The target was a DUF7660 domain-containing protein, or possibly a single domain of it: MEQDLDALAARVVDHLDFADFVDTLAADSADHPENWENRSLETFLGAWGEFSRSAESWARNNGEEFPLKLTWRFLAEMLLIAREYE

The starting design was a 93-residue minibinder: MSERARRRQAVLEELKAAVRRNPRMTVDELARLFQEKLEELGTLSNKKIAKAIKELREAGRASAETVSQAVSRINPHGGEVFEEALRELRRLQ

Structure prediction before any mutation:
């Protein structure tokens, strides 16, 4: 059964939810490498940075407000995006 | 230039070349070509984008707006590639 990490990230509210999400994401990297294009620290961080440069446009295209401040939920969502972003 | 950016630029140049060879190409035909090029790249993100385009085309809903929105929702850089190819097509028509 494929994990619904998108739904899990969307439910993150606080720092404890975020910690649990990251634990789950770490397990996903070990258990489901097929979900990860950016499998090295360098490529993962590079993808995260590239997403950050386009994040306002991404939010607009997805009908979301772009946060002037980070939320724990947005951090979780960025981590999921960084798995495969180009 | 990053490898990601090189791949996007290569796809854009291929789309522009195809548009120039067939300036009567429809938007659906351009979307199909873009889908095929993304499938050739084979990365997870590009396969996701290609799938979104394919679904729109199969439903008969592939227009300039719907394709651009579907691609940009996943990756704005990919949306820019499609939009630039569209601008080239419109310039030649």

The site on the target was rich in acidic residues. Its helices supplied E50 and E84, along with S54, S57, W58, N61 and N62, while its loops supplied E37, N38, Y85 and E86. Every structure and outcome here was computed, and no affinity was measured. All substitutions were in the binder.

## Variant 1: F34H, S72G and H77D

Together, F34H, S72G and H77D were expected to lower affinity. The binder's F34 had made no lasting contact, S72 had rested against the target's N61, and H77 had hydrogen-bonded to the target's E50. No reliable pose emerged, so the loss could not be traced to any one substitution.

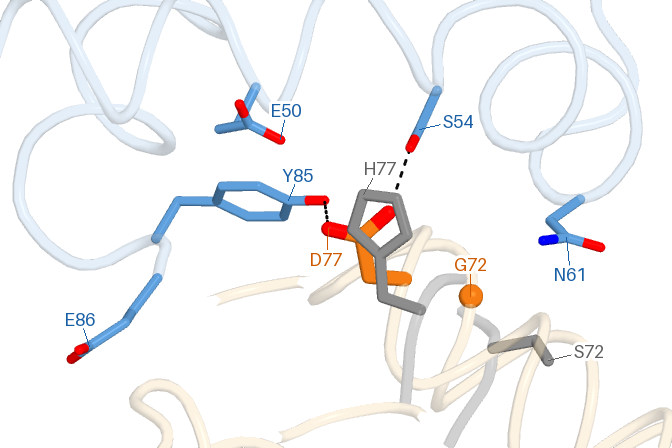
H77D and S72G near the target's E50, S54, N61, Y85 and E86, with old side chains in gray, new ones in orange and target residues in blue. Dashes in these pictures mark polar contacts in a single prediction; only those that persist from model to model count as bonds in the text.

## Variant 2: L44K, S72G and G78R

By the model's reckoning, the L44K, S72G and G78R variant was a stronger binder than the starting design. L44 had lain against the target's N35, W36, E37 and E84. The lysine packed on N35, R83 and E84, despite sharing R83's charge. G72 made a backbone hydrogen bond to the target's N61, and R78 grazed its E86.

Extra positive charge plausibly suited this acidic surface, though no single substitution could be credited. All three were carried forward as the current lead.

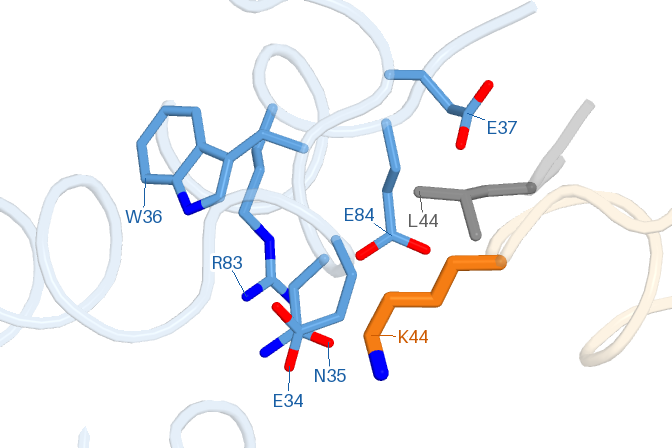
L44K beside the target's N35, W36, E37, R83 and E84.

## Variant 3: H77D

Grafting H77D onto the current lead improved its predicted grip. In the lead, H77 on helix 5 had packed on and hydrogen-bonded to the target's Y85. Aspartate kept both interactions and added a hydrogen bond to the target's S54, which may have outweighed repulsion from nearby E50. It joined the lead. The same substitution had been part of variant 1, in different company.

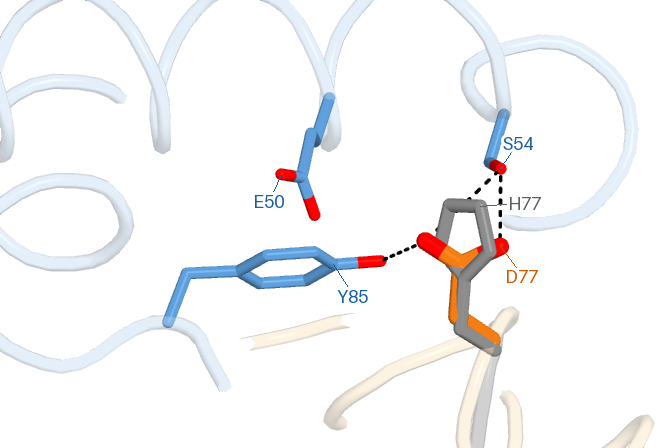
H77D with the target's E50, S54 and Y85.

## Variant 4: K44P, Q69R and D77H

K44P, Q69R and D77H were expected to lower affinity sharply. Proline, which has no backbone NH to donate, lost K44's backbone hydrogen bond to the target's E37, and its packing shifted from R83 and E84 to N35 and E37. R69 only brushed the target's N61, where glutamine had packed. H77 gave up the bond to the target's S54, undoing the previous change.

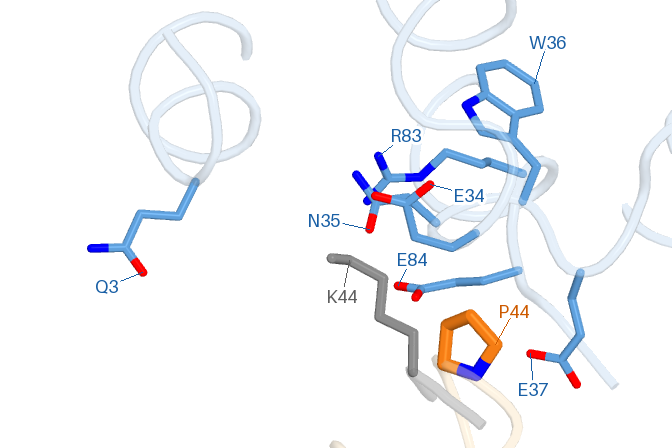
K44P near the target's N35, E37, R83 and E84.

## Variant 5: R4L, R8E and R78H

The model rated the R4L, R8E and R78H variant a far weaker binder than the current lead, and could not place it with confidence. R4 and R8, on helix 1, had both formed salt bridges with the target's E50. Removing three arginines and adding a glutamate probably made a poor match for the acidic site.

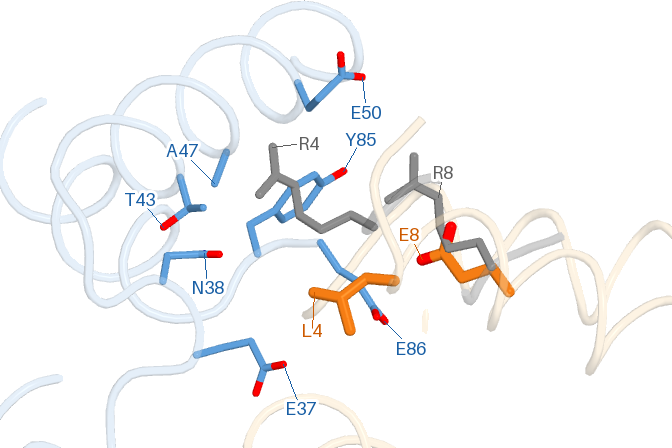
R4L and R8E near the target's N38, T43, A47, E50 and E86.

## Variant 6: S45T

Adding S45T greatly loosened the lead's predicted grip. Serine, on helix 3, had packed on the target's E84, whereas threonine hydrogen-bonded to that residue's backbone. Farther away, the binder's S2 and R4 lost their polar links to the target's E50. The extra methyl group may have nudged the binder out of position, though the local contacts did not explain so large a drop.

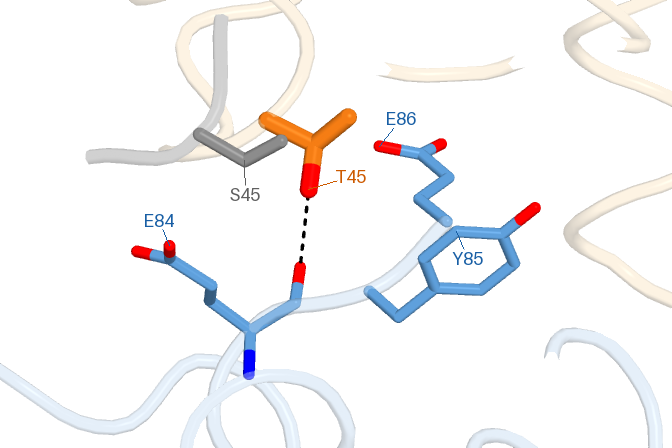
S45T beside the target's E84, Y85 and E86.

## Variant 7: K44Y

K44Y was expected to reduce affinity substantially. Tyrosine packed on the target's N35 and E84, but lost the contact with R83 and the backbone hydrogen bond to E37. A rigid, neutral ring seemed less suited to these glutamates than a flexible, positive lysine, even though it removed the like-charge pairing with R83.

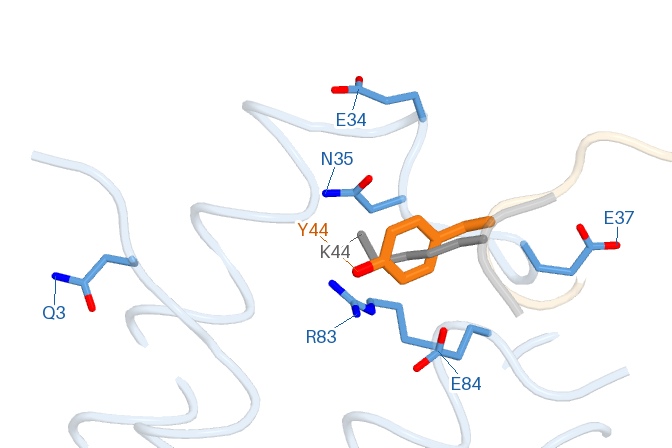
K44Y among the target's N35, E37, R83 and E84.

## Variant 8: R73M

In the prediction, the R73M variant bound much more weakly than the current lead. R73, on helix 4, had packed on the target's N61 and N62 and made backbone hydrogen bonds to W58 and N62. Methionine kept everything but the W58 bond. The binder's R4 also lost its salt bridge to the target's E50, so a wider shift or the missing charge may have mattered more than the small local change.

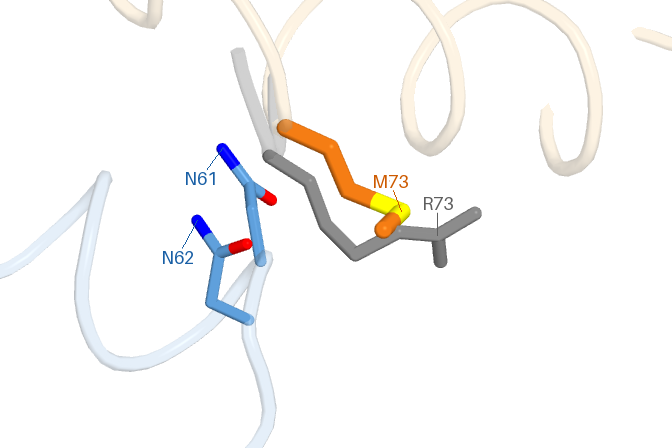
R73M against the target's N61 and N62.

## Variant 9: R4M

Putting R4M into the lead markedly weakened its modelled hold on the target. Arginine had hydrogen-bonded to the target's N38 and the backbone of T43 and G46, besides pairing with E50. Methionine still packed on A47, E50 and E86 and added Y85, but made none of those polar links. Filling the space was apparently not enough without arginine's charged, hydrogen-donating tip.

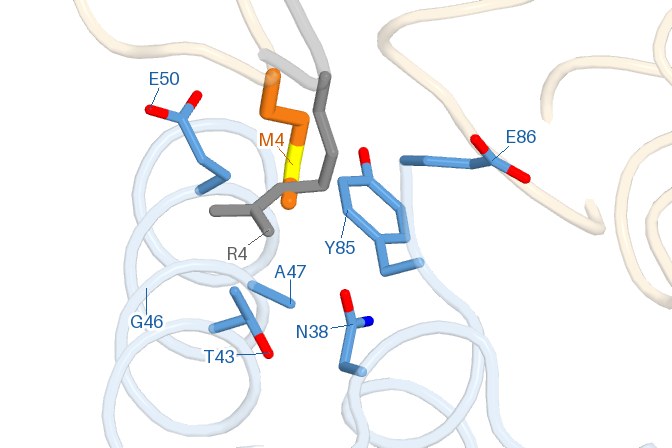
R4M with the target's N38, T43, G46, A47, E50, Y85 and E86.

## Variant 10: T43Y, P76M and D77Y

T43Y, P76M and D77Y were expected to cause a large fall in affinity. The binder's T43 had hydrogen-bonded to the target's E86, P76 had nestled against S54, S57, W58 and Y85, and D77 had bonded to S54 and Y85. Three larger side chains may have crowded the interface, but there was no dependable pose in which to check.

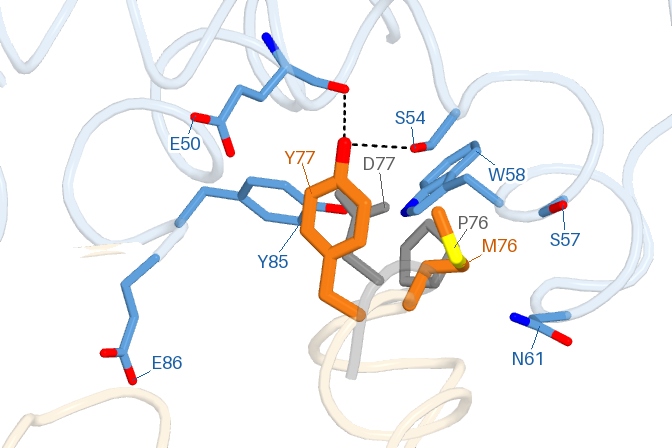
D77Y and P76M near the target's E50, S54, S57, W58 and Y85.

## Variant 11: R8A

By the model's estimate, the R8A variant was a far weaker binder than the current lead. R8 had reached both the target's E50 and the backbone of E86, while the short alanine made no consistent contact. The binder's R4 lost its own salt bridge to E50 as well, suggesting that the two arginines supported each other.

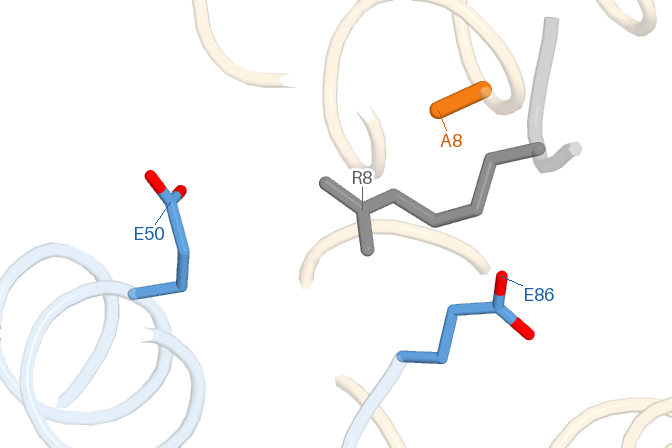
R8A opposite the target's E50 and E86.

## Variant 12: R4Q

Grafting R4Q onto the lead loosened its predicted grip. Glutamine preserved the hydrogen bonds to the target's N38 and T43 backbone, but lost G46 and E50. The drop was smaller than with methionine, which suggested that hydrogen bonding did part of arginine's job, with reach and charge supplying the rest.

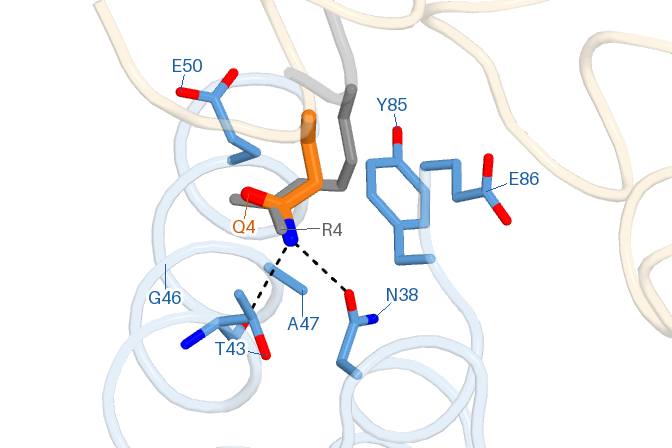
R4Q with the target's N38, T43, G46, A47 and E50.

## Variant 13: K44T

K44T was expected to lower affinity considerably. Of lysine's partners on the target, E37, R83 and E84, threonine kept only E84, and the binder's R8 lost its salt bridge to the target's E50. As with tyrosine, the result pointed to a preference for a long, positive side chain here.

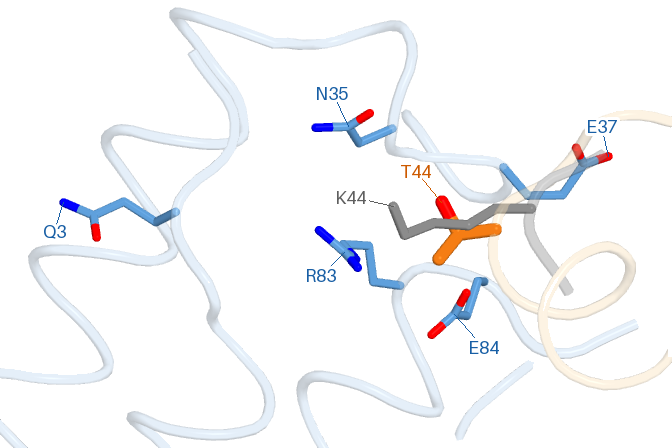
K44T near the target's N35, E37, R83 and E84.

## Variant 14: R73M, N75V and P76T

The model judged the R73M, N75V and P76T variant a much weaker binder than the current lead, with no trustworthy pose. Valine could not reproduce N75's side-chain chemistry, and the asparagine had hydrogen-bonded to the target's Y85. Threonine replaced the proline ring that had lain against the target's W58. R73M had been costly alone, so the effect of the other two remained unclear.

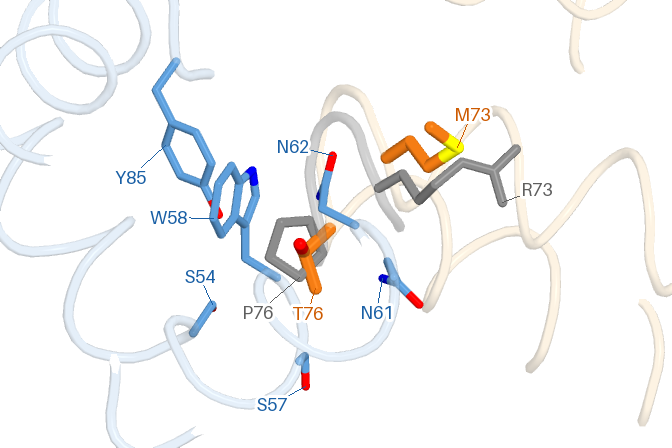
P76T and R73M near the target's S54, S57, W58, N61, N62 and Y85.

## Variant 15: G72Y

Introducing G72Y weakened the lead's modelled grip. Glycine, on helix 4, had only skimmed the target's W58 and N61. Tyrosine packed on N61, while the distant binder residue R8 lost its bond to the backbone of the target's E86. The added bulk brought no predicted benefit, and the contacts gave no clear reason for the loss.

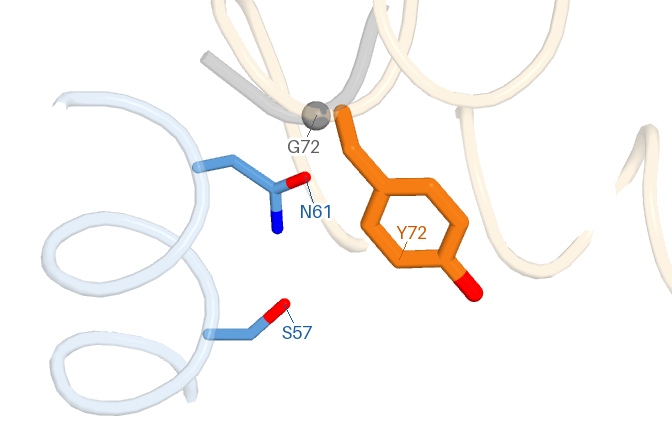
G72Y beside the target's S57 and N61.

## Variant 16: L41R

L41R was expected to raise affinity. Leucine, in a binder loop, had made no persistent contact with the target. Arginine formed salt bridges to the target's E37 and E86, and the binder's R78 settled more closely against E86. A long, positive side chain apparently turned an idle position into a link between two acidic loop residues. The substitution was kept.

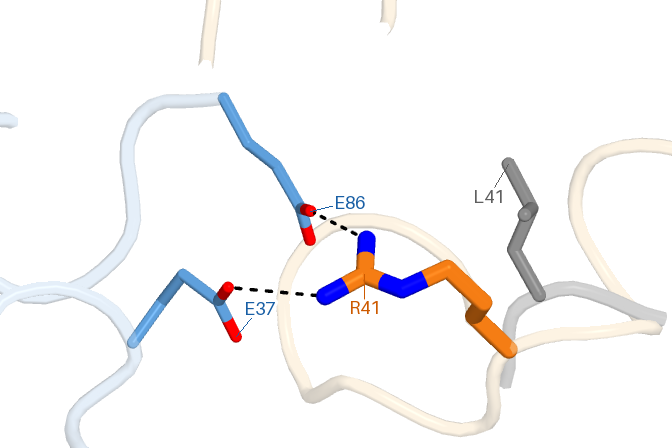
L41R with the target's E37 and E86.

## The final design

The best design carried L41R, L44K, S72G, H77D and G78R: MSERARRRQAVLEELKAAVRRNPRMTVDELARLFQEKLEERGTKSNKKIAKAIKELREAGRASAETVSQAVGRINPDRGEVFEEALRELRRLQ

It was predicted to bind far better than the starting design, with a confidently modelled interface. In that complex, the binder's K44 also formed a salt bridge with the target's E2, K48 paired with D6 and E84, and R78 paired with E86.

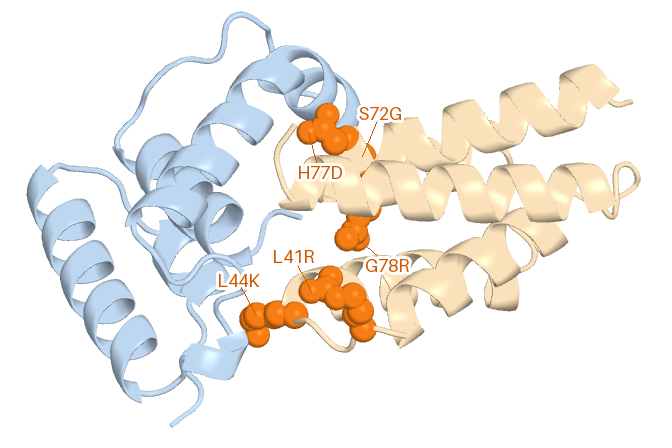
The final complex, with the target in pale blue, the binder in pale orange and side chains that differ from the start as orange spheres.

## What this target wants

The predictions favored long, positive side chains facing the target's glutamates: binder R4 and R8 at E50, R41 between E37 and E86, and K44 beside E84. At the other end of the site, they favored keeping binder R73 against the target's N61 and N62, and a small hydrogen-bond acceptor, D77, at S54 and Y85. Binder N75 and P76 covered the target's Y85, with P76 also on W58, though neither was tested alone.

The changes to avoid, by these predictions, were neutral replacements at binder positions 4, 8, 44 and 73, even ones that preserved packing, and larger side chains at 45 and 72. Charge alone was an incomplete guide, since the aspartate at 77 was favored despite sitting close to the target's E50.